# Substitutions in a minibinder against dephospho-CoA kinase

Target, dephospho-CoA kinase: MIIGLTGGIGSGKTTVAKLFEKFDKVAVYVADVEAKRIMNSCKIVQKKLIEAFGPETFLQNEINKEYLGSIVFNNRKKLDLLNRIVHPAVHKDFEGYVFKNKDKMYIVYESAILFESRKTKKFDFLISVFVAVEERIKRVVERDKTSKKAVLARVNSQWREDKKILLSNYVIYNTTLKSTEDQVQYIHNILTKKQA

Starting binder: MSIEATKELYERMKDFEGEEFNEEKFARAHAAIAQAESSLPDDPSEEELEEYKEKMREYLRNKAGVDEKTIDFMLKIFDELWERGL

Computed backbone of the complex, before any changes:
């Protein structure tokens, strides 16, 4: 059983993913983390990235996030090119992860762009983490020490939250850690029944 | 909930509340329904269904902050969806 987990920037989706990972026989795949690992280790992906964005894409054998971020942040075509290189590699890596974890009760695939990638038919259930837009902005400004304008640009580049809610089986309404933990437990109880 | 049930509940609640409808309130309501669902057995008896609906009313009121008129409407939608197998 494969669970899609998403939420907008600052929603707390990564915290939710960590809470699911605490359950016995549950595995979690965090797409952004694994994408970075792939870009730093997969020679085929590295070659394609250098061909697309130049040798400056890597600094001392590691992905140059600052350089790459500056290129794609201001250019939709460059962002699409980056995603066309990275997303297939992440998809293939996730298939291997599912095989390695076939003994798990369920596997959570966490991604900020789950619906935006339009590859949702492989998921048995979909979960969205929701938080009010003003709270999302506040959390990201404080966490990343960046401007409100920069955060709004990221928010506006993603699907609206109401679209995500309408396409999800379950919603986690993130306010406090305790409330979020309780909601994760309720969903885990439901998912356990669907396996029995 | 199924995605089909979610879409119907969303659309009908939006129409019912009009300008008072709020996506954040709907998100809280959706989460509250999952809390009630977490204790619902497979193939429930009529008594188990009534317990589920009582929990749903409690959680919609206390966790989601939904007013009683809207809760009554949502439970009516639930009965209709249940009869239709949704």
């Amino acid at each position: 059983m494969i669970i899609g987990l998403t939420g907008g920037i600052g929603s707390g989706k990564t915290t939710v993913a960590k809470l699911f990972e605490k359950f016995d026989k549950v595995a979690v795949y965090v797409a952004d983390v694994e994408a970075k690992r792939i870009m730093n280790s997969c020679k085929i992906v590295q070659k394609k990235l250098i061909e697309a964005f130049g040798p400056e894409t890597f600094l001392q054998n590691e992905i140059n996030k600052e350089y790459l971020g500056s290129i794609v942040f201001n250019n939709r075509k460059k962002l699409d090119l980056l995603n066309r290189i990275v997303h297939p590699a992440v998809h293939k890596d996730f298939e291997g992860y599912v095989f390695k974890n076939k003994d798990k009760m369920y596997i959570v695939y966490e991604s900020a762009i789950l619906f935006e990638s339009r590859k949702t038919k492989k998921f048995d259930f979909l979960i969205s983490v929701f938080v009010a837009v003003e709270e999302r902005i506040k959390r990201v400004v404080e966490r990343d020490k960046t401007s409100k304008k920069a955060v709004l640009a990221r928010v506006n580049s993603q699907w609206r939250e109401d679209k995500k809610i309408l396409l999800s089986n379950y919603v986690i309404y993130n306010t406090t850690l305790k409330s979020t933990e309780d909601q994760v437990q309720y969903i885990h109880n439901i998912l356990t029944k669907k396996q029995a | 909930m199924s995605i089909e049930a979610t879409k119907e509940l969303y659309e009908r609640m939006k129409d019912f509340e009009g300008e008072e409808f709020n996506e954040e309130k709907f998100a809280r309501a959706h989460a509250a329904i999952a809390q009630a669902e977490s204790s619902l057995p497979d193939d429930p008896s009529e008594e188990e269904l009534e317990e589920y609906k009582e929990k749903m009313r409690e959680y919609l009121r206390n966790k989601a902050g939904v007013d009683e008129k809207t809760i009554d409407f949502m439970l009516k939608i639930f009965d209709e969806l249940w009869e239709r197998g949704l």

All structures and binding effects are predictions from computer-modelled interfaces, not measurements.

## The face of binder helix 2

Ala31→Ile is expected to reduce affinity relative to the starting design, the initial reference. The larger side chain reaches target Tyr186 and Ile187, but binder Glu24 loses target Phe130 and Tyr173, and binder Arg28 also leaves Tyr173. These losses may outweigh new hydrogen bonds elsewhere.

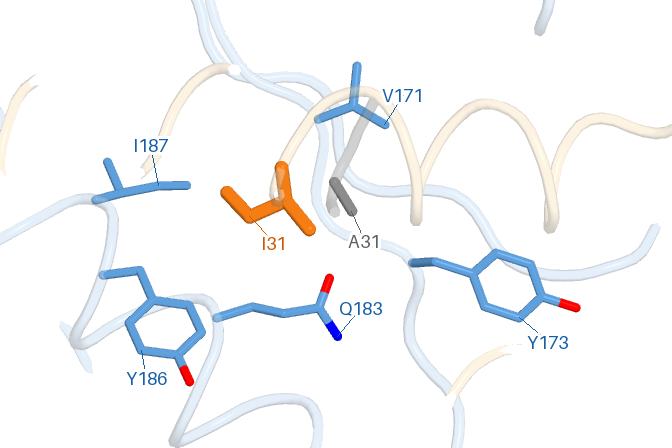
Ala31→Ile near target Gln183, Tyr186 and Ile187, with the old side chain gray, the new one orange and target residues blue. Here and below, any dashes link polar atoms that lie close in one sampled model; the description keeps to bonds found in a majority of the models.

Predicted affinity falls sharply with Met1→Val/Glu24→Tyr/Ala27→Asn. The original residues contact target Asn169, Phe130 and Tyr173, whereas the mutant cannot be placed reliably. Polar Asn27 may suit the hydrophobic Phe130 ring poorly, but the substitutions' effects cannot be separated.

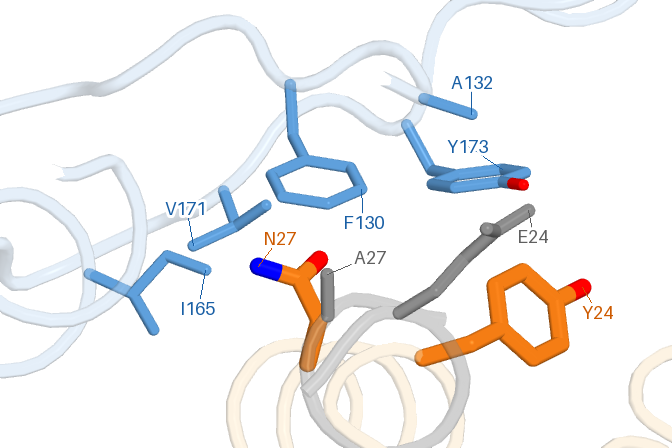
Glu24→Tyr/Ala27→Asn, overlaid on the reference pose, near target Phe130 and Tyr173.

Arg28→Gln/Ala31→Ile/Gln35→Lys is expected to enhance affinity and becomes the reference. Gln28 gives up target Tyr173, Ile31 rests against target Gln183, and Lys35 lies along target Tyr186 without glutamine's hydrogen bond. Binder Met1 and Thr6 gain hydrogen bonds to target Tyr170 and Asn169, respectively. This mutant alone does not show which substitution helps.

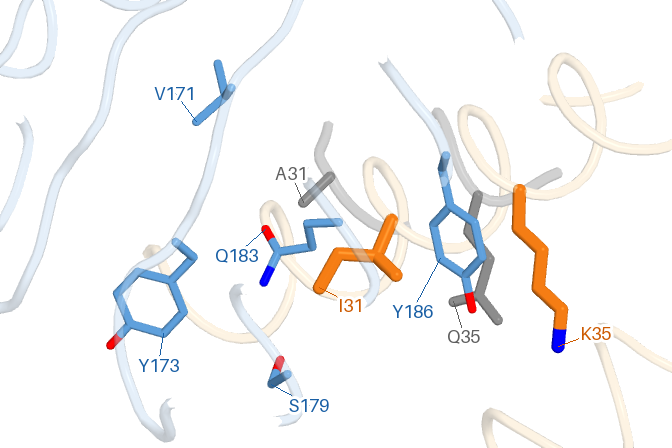
Ala31→Ile/Gln35→Lys near target Gln183 and Tyr186.

With His30→Asn, predicted affinity decreases. Asparagine keeps the hydrogen bond to the backbone of target Val171 but loses the ring's packing against Tyr170 and Val171, suggesting that the bond is only part of histidine's contribution.

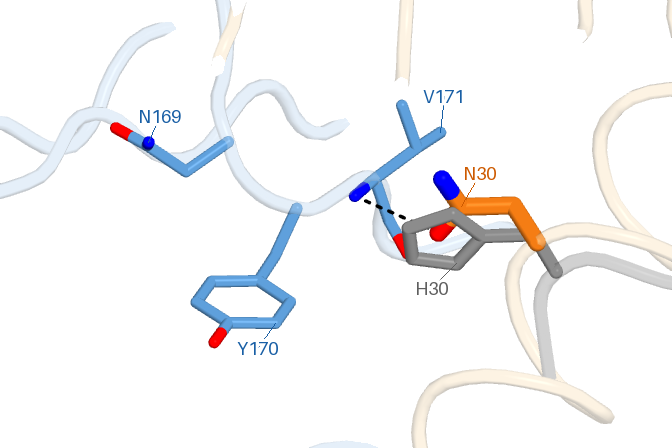
His30→Asn beside target Tyr170 and Val171.

## The start of binder helix 1

Ile3→Ser leaves predicted affinity about the same and is not retained. Isoleucine lies against target Leu167, Ser168 and Asn169, which the smaller serine only grazes, so this packing appears dispensable.

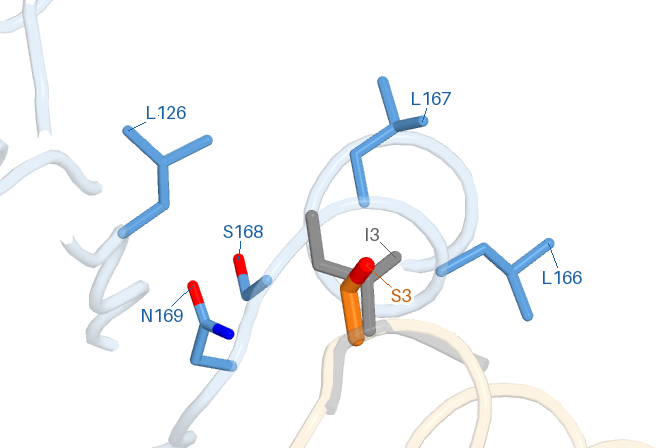
Ile3→Ser near target Leu167, Ser168 and Asn169.

## Around target Tyr186

The reversion Lys35→Gln is expected to reduce affinity. Both residues contact target Tyr186, and glutamine even restores a hydrogen bond, so the contacts do not explain the result. The comparison does indicate that Lys35 contributes in this background.

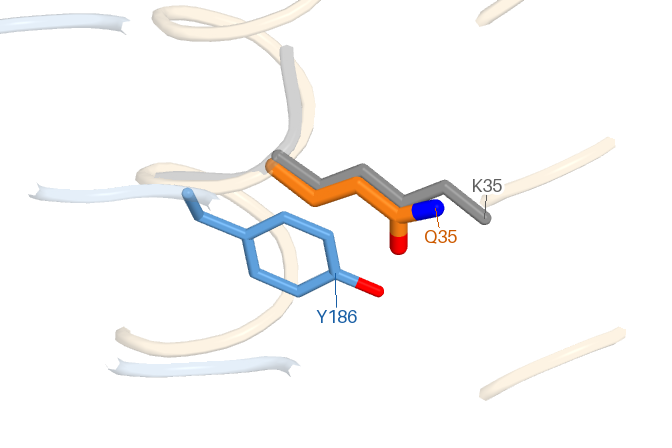
Lys35→Gln beside target Tyr186.

Predicted affinity rises with Ala34→Met in helix 2, and this mutant becomes the reference. Alanine scarcely reaches the target, whereas methionine fits against target Tyr170, Gln183, Tyr186 and Ile187. Its flexible, nonpolar side chain probably fills a largely hydrophobic space, outweighing the lost contact between binder Ser38 and target Ile190.

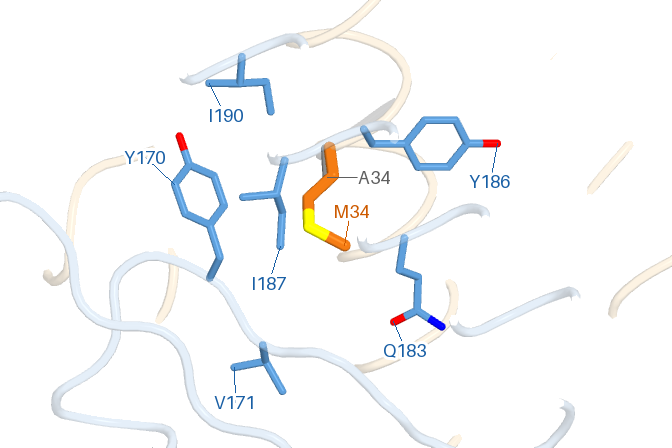
Ala34→Met among target Tyr170, Gln183, Tyr186 and Ile187.

## Binder helix 1 near target Leu166

Glu11→Asp has little effect on predicted affinity and is not carried forward. Both acidic residues only brush target Leu166, so shortening the side chain alters little at the interface.

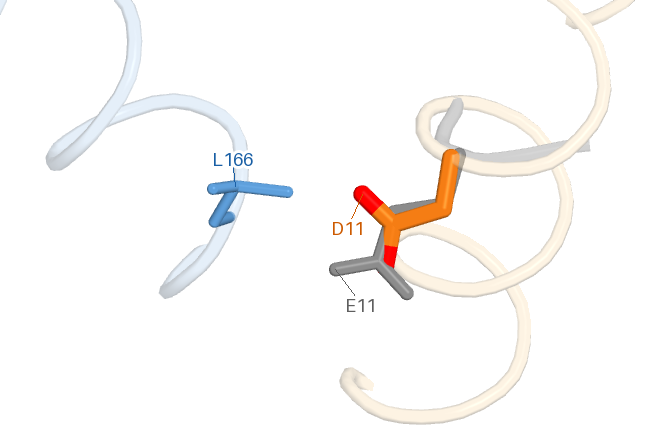
Glu11→Asp near target Leu166.

## The middle of binder helix 2

Met34→Pro is expected to reduce affinity greatly. No reliable bound arrangement emerges. Proline lacks methionine's reach toward target Tyr170 and Ile187, and it probably also distorts the helix because its backbone cannot donate a hydrogen bond.

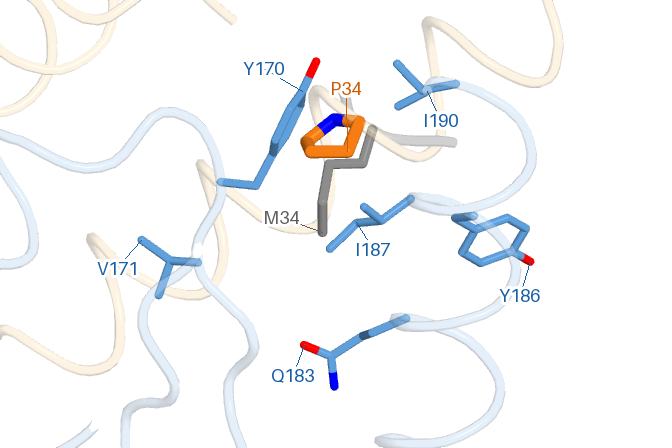
Met34→Pro with target Tyr170, Gln183, Tyr186 and Ile187.

For His30→Phe, predicted affinity falls steeply, and the mutant's position on the target is uncertain. Phenylalanine offers a ring but cannot form histidine's hydrogen bond to the backbone of target Val171. Together with the asparagine mutant, this suggests that the site needs both a compact ring and a polar group.

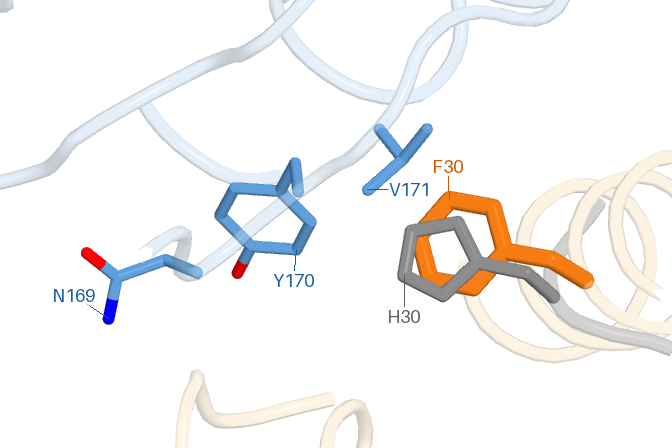
His30→Phe, overlaid on the reference pose, beside target Tyr170 and Val171.

## Along binder helix 2 and the following loop

Predicted affinity is essentially unchanged by Asp42→Glu, and the reference stays. Aspartate in this loop forms a salt bridge with target Lys193, while the longer glutamate makes no lasting contact. The bridge seems to add little, perhaps because water competes for both charges.

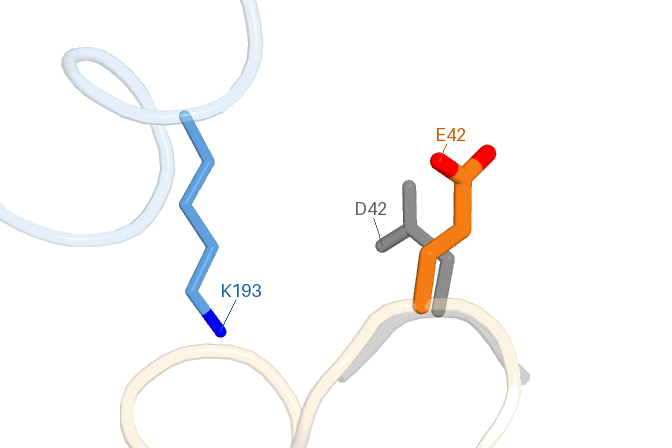
Asp42→Glu near target Lys193.

Glu23→Asn/Ile31→Phe/Lys35→Leu produces a large decrease in predicted affinity. Asn23 gains packing against target Phe130 and Ile165 and a hydrogen bond to Glu161. Binder position 31 shifts from target Gln183 to Tyr186, which Leu35 also touches. These contacts do not account for the decrease, although crowding around Tyr186 or removal of the lysine could contribute.

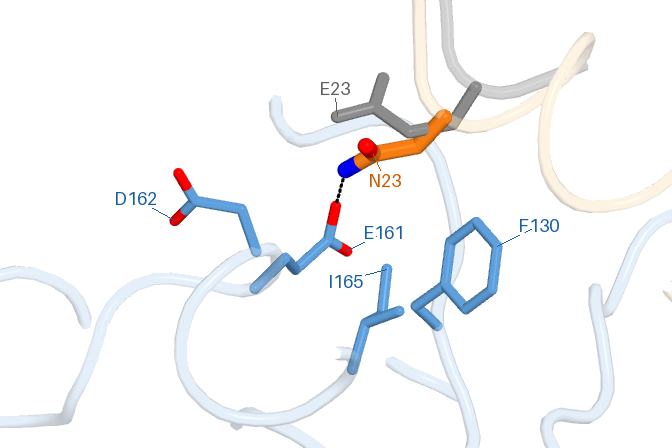
Glu23→Asn near target Phe130, Glu161 and Ile165.

With Glu23→Tyr, predicted affinity holds roughly steady, and the substitution is not kept. Glutamate hardly meets target Phe130, whereas tyrosine rests against both Phe130 and Ile165. Covering this hydrophobic patch apparently brings little net benefit.

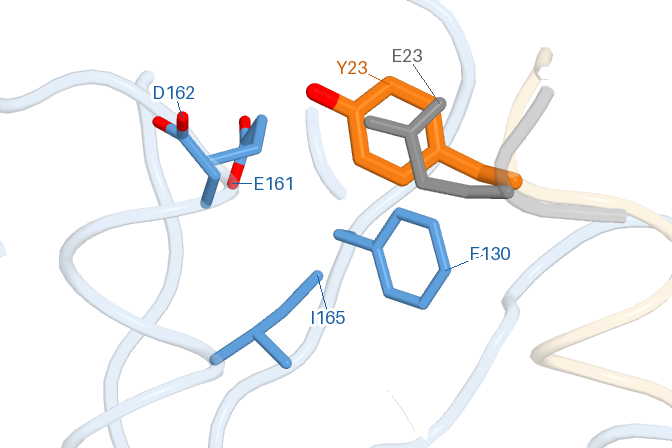
Glu23→Tyr near target Phe130 and Ile165.

Lys7→Asp/Glu23→Arg/Glu37→Arg is expected to reduce affinity substantially. Asp7 in helix 1 still touches target Leu166, and Arg23 gains salt bridges with target Glu161 and Asp162. Arg37 keeps target Ile190 but loses glutamate's hydrogen bonds to Tyr170 and Lys193 and its salt bridge with Lys194. A positive charge near these lysines is a plausible cause, though it is not isolated here.

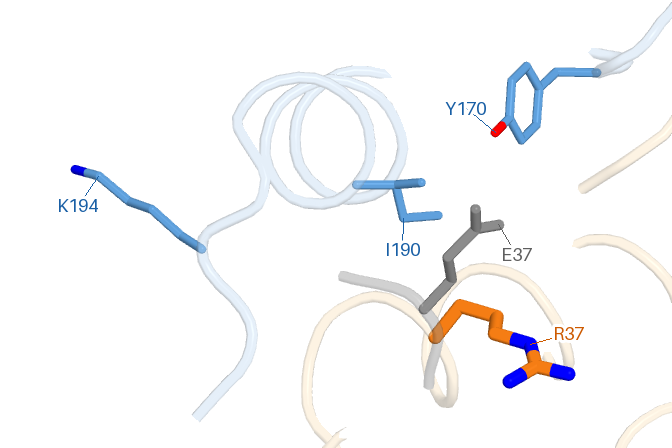
Glu37→Arg near target Tyr170, Ile190 and Lys194.

With Glu37→Thr alone, predicted affinity decreases sharply. Threonine preserves the contact with target Ile190 and the backbone hydrogen bond to Lys193, but the short, neutral side chain engages neither Tyr170 nor Lys194. Binder His30 also loses its bond to target Val171, suggesting that Glu37 helps seat the whole helix.

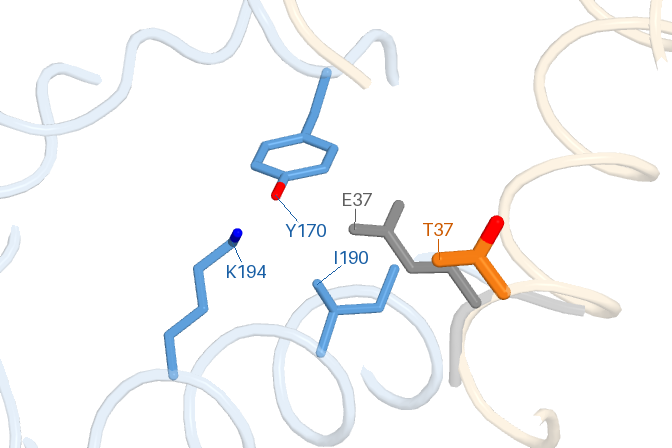
Glu37→Thr near target Tyr170, Ile190 and Lys194.

## The whole interface

The best design carries Arg28→Gln/Ala31→Ile/Ala34→Met/Gln35→Lys, and its predicted affinity is far higher than that of the starting binder.

Final binder: MSIEATKELYERMKDFEGEEFNEEKFAQAHIAIMKAESSLPDDPSEEELEEYKEKMREYLRNKAGVDEKTIDFMLKIFDELWERGL

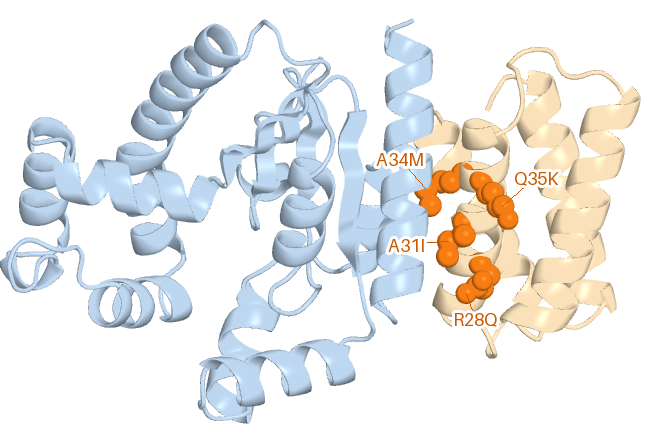
The final complex, with the target pale blue, the binder pale orange and side chains that differ from the start as orange spheres.

The predictions favor an interface carried by binder helix 2. Position 30 suits histidine, which combines ring packing with a hydrogen bond to the target strand at Val171. Position 34 suits a long, flexible hydrophobic side chain, here methionine, between target Tyr170, Tyr186 and Ile187. Lysine is preferred to glutamine at position 35, and position 37 favors glutamate, which reaches target Tyr170 and Lys194. Binder Ile31 is retained, but it lowers predicted affinity alone and has no demonstrated benefit of its own.

The single substitutions tried at binder positions 3, 11, 23 and 42 make little difference, even where contacts appear or vanish. The predictions argue against proline at position 34, against keeping only the ring or only the hydrogen bond at position 30, and against giving up the long acidic side chain at position 37.